Substitutions in a nanobody directed at an archaeal HEAT repeat protein

The target was a HEAT repeat domain-containing protein from a Euryarchaeota archaeon.

Target sequence: MPRDPEREAFVERVKAIDRVFKAGDVDGTLGLLPALMAMGAERPILSQKKSHYVGSLALRCLRKGDAKSAIRFLDFADANIRDDHLIPMLRDERAKFRKEAVRATAPGAATG

Starting nanobody, numbered sequentially: EVQLVESGGGLVQAGGSLRLSCAASGRTFLDLIMGWFRQAPGKERTFVARIIVFLGITYYADSVKGRFTISRDNAKNTVYLQMNSLKPEDTAIYYCAAIDISSSVFDEYYWGQGTQVTVSS

The two are predicted to dock like this:
């Protein structure tokens, strides 16, 4: 398989951001995402990976019971990932995540 | 790292039904997005259905909506594809696939070995 240095650099950037996320630093993670969004802007496969990664941050917050942080990542995605109209399933998926996150912040949202 | 074991393929007449199973191990089941792809002879592998295991949220290709249902059994770490109203054009090798959302390389699919589904007219 041919090497793809831009893809390799993107993966390494995601790993670096993910270390900050795993340490529980949501503000730090959000602060690092804009530089990731700037990488490979003209490459559709990287646009898909950006959408998947930010979606995964929101889902992982929901998985931990942190619906407020999930909403923050979804807000970032909706504001900063403009090419996902080419991938409507990913946009629809984020809308479903938002619905679940909002439900989880409502009074009486305890799960059983 | 994720191990996927498929079962349930076979030969069935048009209009019939089959249920495919995919058991996952090696990672926490609730951290998975699991799904099915299929590959007809001479064609590229195409998306069929997926489920976000934690939330139970499902998605389907247009060609199978209303006929196929993806579901999960969290106790068995298993995802199912119920295929009803089968047509000859559903004939393909069906592959179970998974993504681990807890990994920073979340877009790498883990693949099963595939199971043959043949729908005779």
């Amino acid at each position: 398989m041919p090497r793809d240095p831009e893809r390799e650099a993107f993966v390494e950037r995601v790993k670096a951001i993910d270390r900050v996320f795993k340490a529980g630093d949501v503000d730090g993670t959000l602060g690092l995402l804009p530089a990731l969004m700037a990488m490979g802007a003209e490459r559709p496969i990287l646009s898909q990976k950006k959408s998947h990664y930010v979606g995964s941050l929101a889902l992982r917050c929901l998985r931990k019971g942190d619906a407020k942080s999930a909403i923050r990542f979804l807000d970032f995605a909706d504001a900063n990932i403009r090419d996902d109209h080419l991938i409507p399933m990913l946009r629809d998926e984020r809308a479903k995540f938002r619905k679940e996150a909002v439900r989880a912040t409502a009074p009486g949202a305890a799960t059983g | 790292e994720v191990q996927l074991v498929e079962s349930g393929g076979g030969l069935v007449q048009a209009g019939g039904s089959l249920r495919l199973s995919c058991a996952a191990s090696g990672r926490t089941f609730l951290d998975l997005i699991m799904g099915w792809f299929r590959q007809a002879p001479g064609k590229e592998r195409t998306f069929v259905a997926r489920i976000i295991v934690f939330l139970g949220i499902t998605y389907y290709a247009d060609s199978v909506k209303g006929r196929f249902t993806i579901s999960r059994d969290n106790a068995k770490n298993t995802v199912y594809l119920q295929m009803n109203s089968l047509k000859p054009e559903d004939t393909a090798i069906y592959y179970c696939a998974a993504i681990d959302i807890s990994s920073s390389v979340f877009d790498e699919y883990y693949w099963g070995q595939g199971t043959q589904v043949t729908v005779s007219s």

All structures and binding outcomes here were computed, and none was measured in an assay.

(1) Y59->L altered a CDR2 tyrosine that lay against target M89, E93 and K96. The predicted effect on binding was a gain, and this mutant became the incumbent. Leucine kept M89 and E93 but no longer reached K96. A smaller aliphatic group may suit the methionine, although the contacts did not explain the gain.

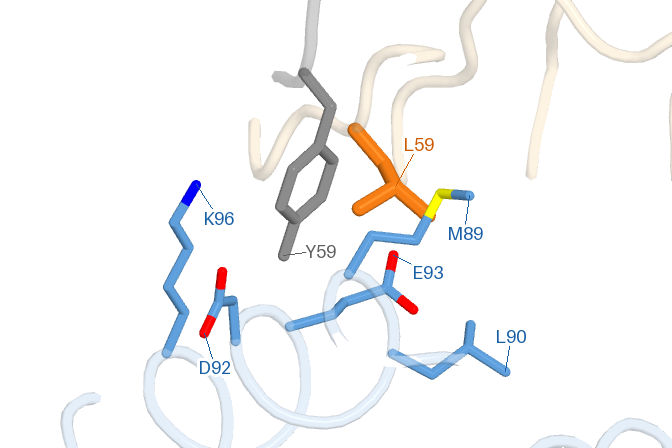
Y59->L beside target M89, E93 and K96, with the old side chain gray, the new one orange and target residues blue. Here and below, any dashes link polar atoms that lie close in one sampled model; the discussion ignores those that don't recur across predictions.

(2) S104->R replaced a CDR3 serine that touched target D18. The mutant was predicted to bind more strongly than the incumbent and succeeded it. The pose shifted, and arginine met target H52 and formed a salt bridge with E93. Its length probably gave access to a surface beyond the reach of serine.

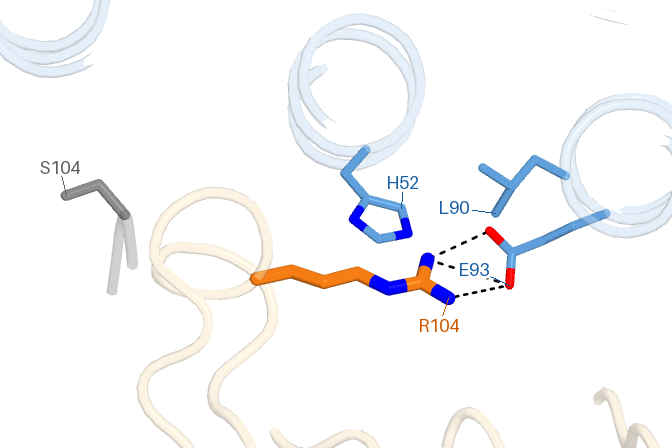
S104->R near target H52 and E93, with the old binder laid onto the new pose.

(3) I101->F changed a CDR3 residue resting on target L59 and R60. Evaluation predicted weaker binding than the incumbent's. The ring added target R63, but binder R104 lost both H52 and its salt bridge, suggesting that the extra bulk disturbed the loop.

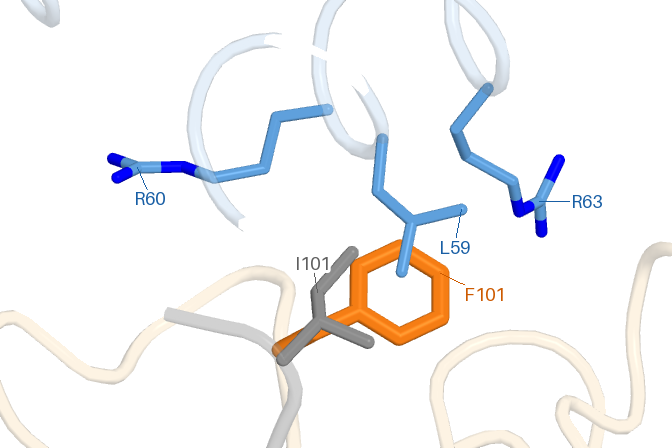
I101->F with target L59, R60 and R63.

(4) R104->M removed the charge from the residue contacting target H52 and E93. The substitution barely moved modelled binding, and arginine was retained. Methionine kept H52 without the salt bridge, so reaching this surface may have mattered more than charge.

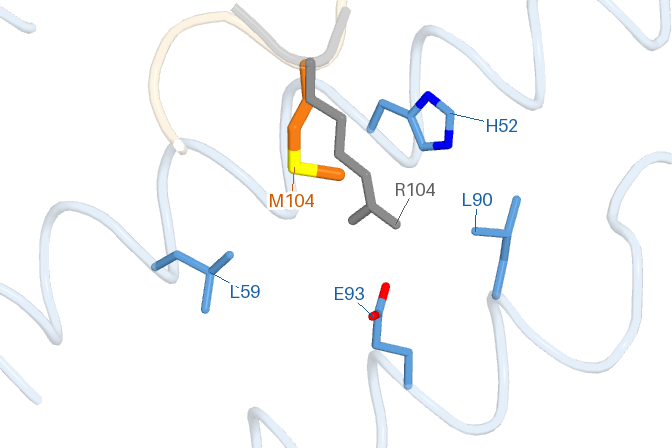
R104->M among target H52, L59, L90 and E93.

(5) E108->D shortened a CDR3 residue that had no stable target contact. With it, predicted binding improved, and the mutant became the incumbent. Aspartate also stayed clear of the target, but binder I101 gained a backbone hydrogen bond to target S56 and contact with R63, while some CDR2 contacts were rearranged. The effect was presumably indirect, perhaps through loop shape.

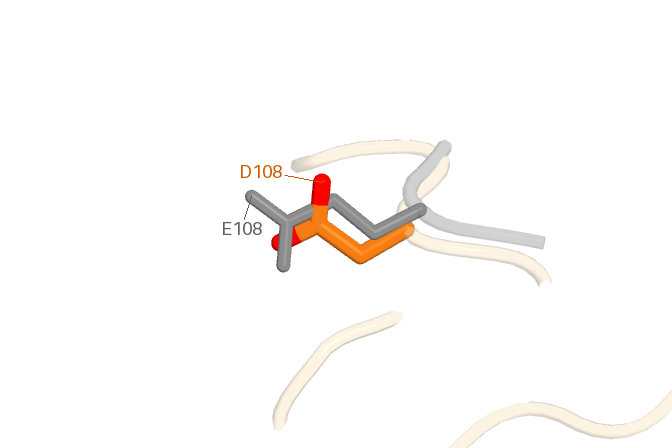
E108->D, with no target residue near enough to draw.

(6) I57->N and R104->K were combined. I57, in CDR2, had lain on target K96 and F97, while R104 had engaged H52 and E93. The predicted result was a large loss. In a shifted pose, asparagine traded its packing for a hydrogen bond to target E93, and lysine sat near the like charge of target K22. Lost nonpolar contact and repulsion could each have contributed.

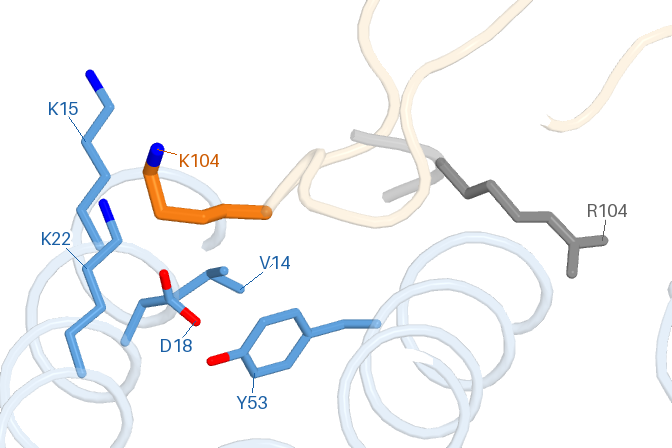
R104->K near target D18, K22 and Y53, with the old binder laid onto the new pose.

(7) D100->E lengthened a CDR3 residue with no lasting hold on the target. The mutant appeared in the model to bind about as strongly as the incumbent and was not adopted. Glutamate likewise made no steady contact. Neighbouring I101 exchanged its hydrogen bond to target S56 for packing and lost R63, apparently at little cost.

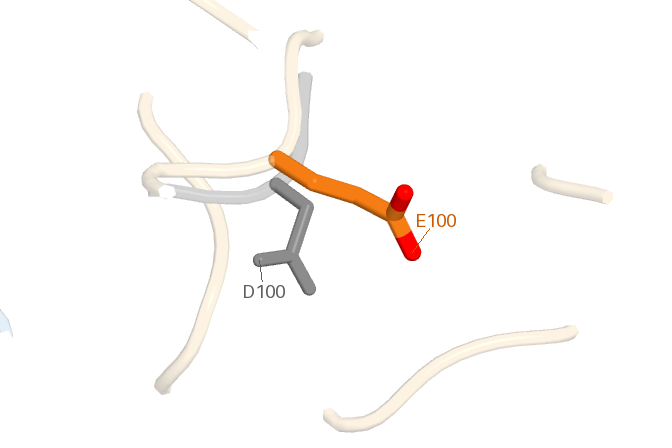
D100->E, which had no target residue close enough to show.

(8) L59->A and D107->G trimmed two binder side chains, the first touching target M89 and the second, in CDR3, paired with target K49. Evaluation predicted weaker binding than the incumbent's. The pose moved, leaving alanine just grazing target K96 and glycine grazing H52 and I87. Losing either the nonpolar contact or the salt bridge could have been responsible.

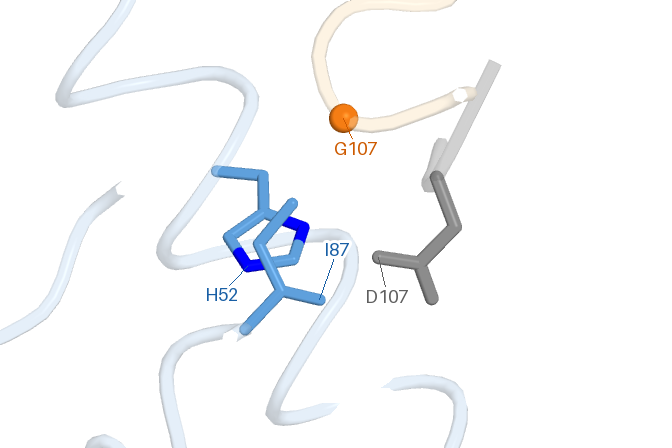
D107->G near target H52 and I87, with the old binder laid onto the new pose.

(9) I52->L and V105->G were made together. I52, in CDR2, had touched target L59 and F97. V105, in CDR3, had nestled against V14, K49 and Y53, with a backbone hydrogen bond to K49. The pair severely impaired predicted binding. Leucine retained only target L59, and glycine merely brushed H52 and Y53. Lost packing and a more flexible loop were plausible causes, but neither substitution was tested alone.

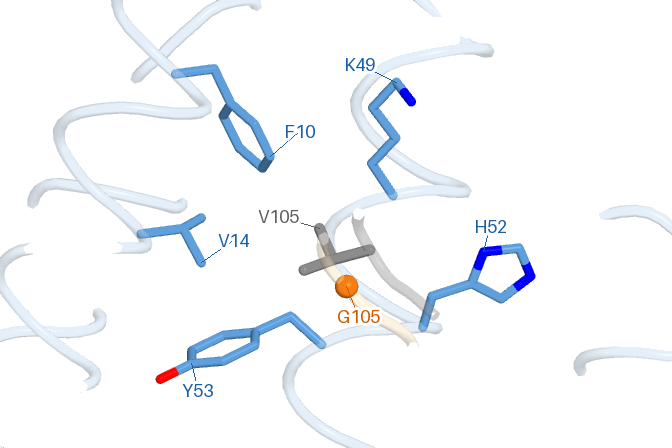
V105->G beside target V14, K49, H52 and Y53.

(10) T58->Q was paired with I101->F. The backbone of T58, in CDR2, had hydrogen-bonded to target K96, while I101 had bonded to S56 and lain along L59, R60 and R63. With these substitutions, predicted binding weakened. Glutamine preserved its backbone bond, whereas phenylalanine kept the packing but lost S56. The pose shifted and binder R104 again lost its partners, which, as in mutant 3, suggested an ill-fitting ring.

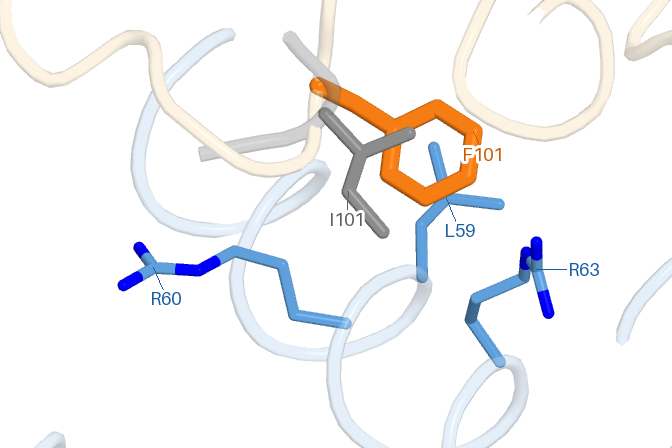
I101->F, made together with T58->Q, against target L59, R60 and R63.

(11) I101->T put a smaller, polar residue at the same site, between target S56, L59, R60 and R63. The binding prediction was a large loss. The pose changed, and threonine touched only target L59. It probably offered too little hydrocarbon to cover the leucine and the aliphatic stems of the arginines.

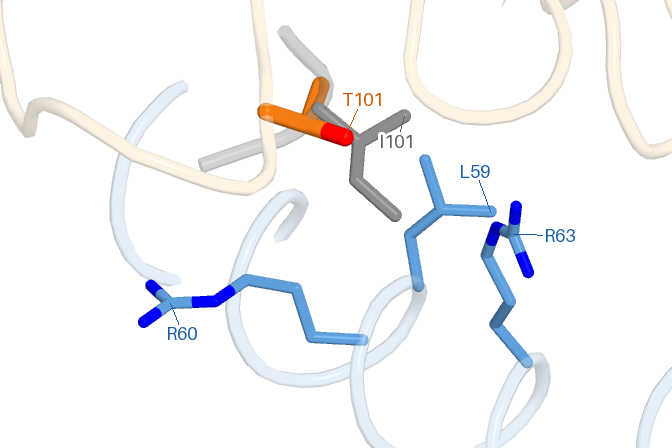
I101->T with target L59, R60 and R63.

(12) D100->E was combined with R104->W. D100 had made no steady contact, and R104 had engaged target H52 and E93. The mutant was expected to bind more strongly than the incumbent and replaced it, carrying both substitutions forward. Glutamate remained unengaged, while tryptophan gave up the salt bridge and spread across target H52, S56, L59 and F97. Because D100->E alone had been neutral, the gain most likely came from the broad indole ring covering this partly hydrophobic surface.

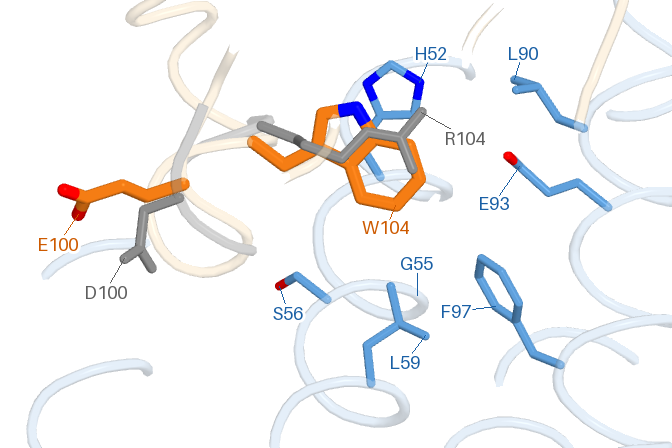
R104->W and D100->E, with target H52, S56, L59, E93 and F97.

(13) I57->K introduced a charge where isoleucine had contacted target K96, F97 and E100. Evaluation predicted weaker binding than the incumbent's. Lysine formed a salt bridge with target E100 but left K96 and F97. As with asparagine in mutant 6, a polar interaction seemed a poor exchange for nonpolar packing.

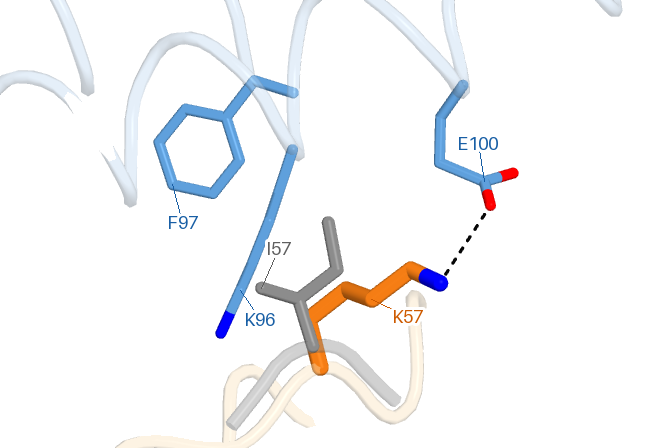
I57->K beside target K96, F97 and E100.

(14) I101->D placed an acid where isoleucine had touched target S56, L59 and R60. The substitution greatly impaired modelled binding. Aspartate kept target L59 and made a salt bridge with R63 and a backbone hydrogen bond to S56, but lost R60. Binder W104 also lost target L59. The ion pair probably could not repay the loss of hydrophobic surface and the cost of desolvating a carboxylate.

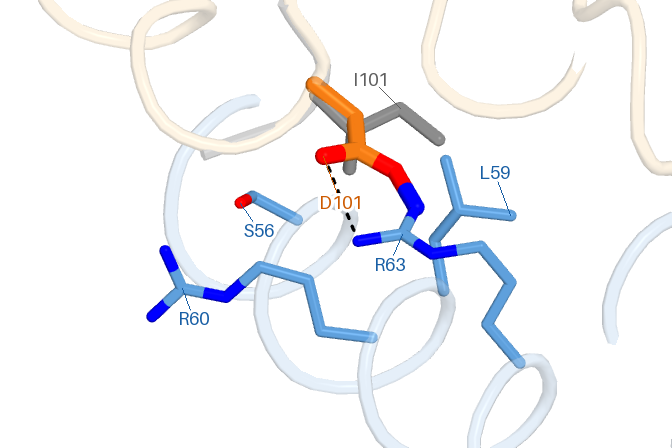
I101->D among target S56, L59, R60 and R63.

(15) F106->Y added a hydroxyl to a CDR3 ring lying on target V11, V14 and K15. With it, predicted binding held steady, and phenylalanine was kept. Tyrosine lost K15 but stayed on both valines, suggesting that either ring could cover them.

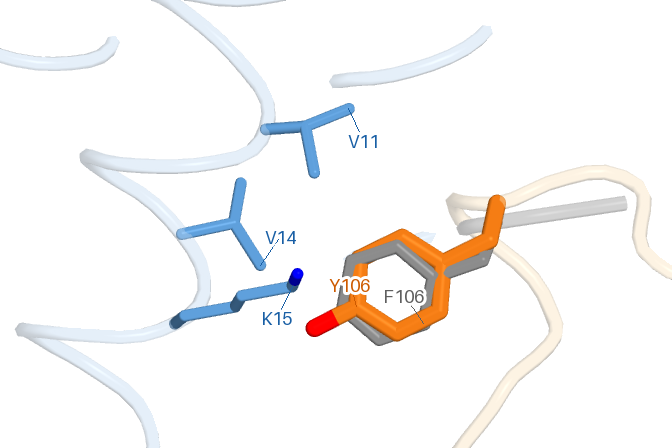
F106->Y against target V11, V14 and K15.

(16) R50->M and W104->S replaced a CDR2 arginine salt-bridged to target E93 and the tryptophan covering H52, S56, L59 and F97. The prediction was a large loss of binding. Methionine scarcely reached E93, and serine had no stable contact. The result agreed with the preference for a large residue at binder position 104, although the broken salt bridge may have shared the blame.

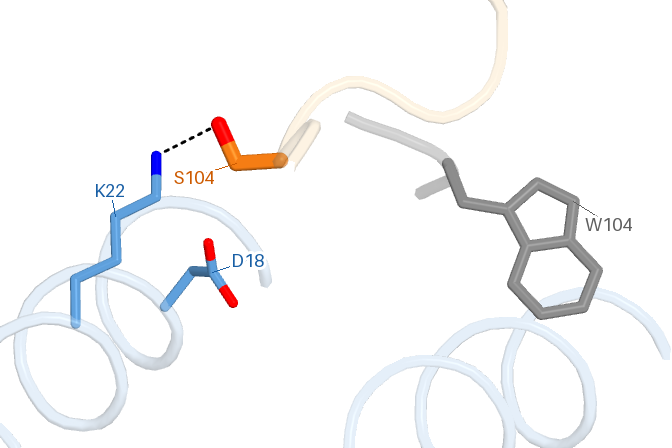
W104->S near target D18 and K22, with the old binder laid onto the new pose.

The best design was mutant 12, which differed from the start by Y59->L, D100->E, S104->W and E108->D. It was predicted to bind far more strongly than the starting nanobody, with a confidently modelled interface.

Final sequence: EVQLVESGGGLVQAGGSLRLSCAASGRTFLDLIMGWFRQAPGKERTFVARIIVFLGITLYADSVKGRFTISRDNAKNTVYLQMNSLKPEDTAIYYCAAIEISSWVFDDYYWGQGTQVTVSS

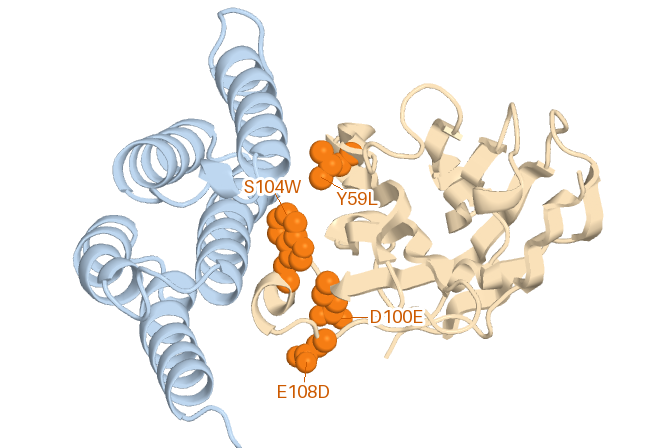
The final complex, with the target pale blue, the binder pale orange and side chains that differ from the start as orange spheres.

Overall, the predictions favored nonpolar coverage of the target's helices. Binder position 104 did best with tryptophan, which spanned target H52, S56, L59 and F97. Position 101 preferred isoleucine against target L59 and R60 over aromatic, small polar or acidic replacements. Position 57 favored isoleucine on target K96 and F97, position 59 favored leucine over tyrosine beside M89, and position 106 accepted either aromatic ring tested over V11 and V14. Aspartate was preferred at 108 despite making no steady contact.

Evidence for keeping binder I52, V105 and the salt bridges from R50 to target E93 and D107 to target K49 came only from double mutants. Binder L30, D31 and F54 met target R63 but were never varied. The predictions argued against shrinking the contacting side chains of CDR3, and against trading hydrophobic packing for a new salt bridge, even where an opposite charge lay close by.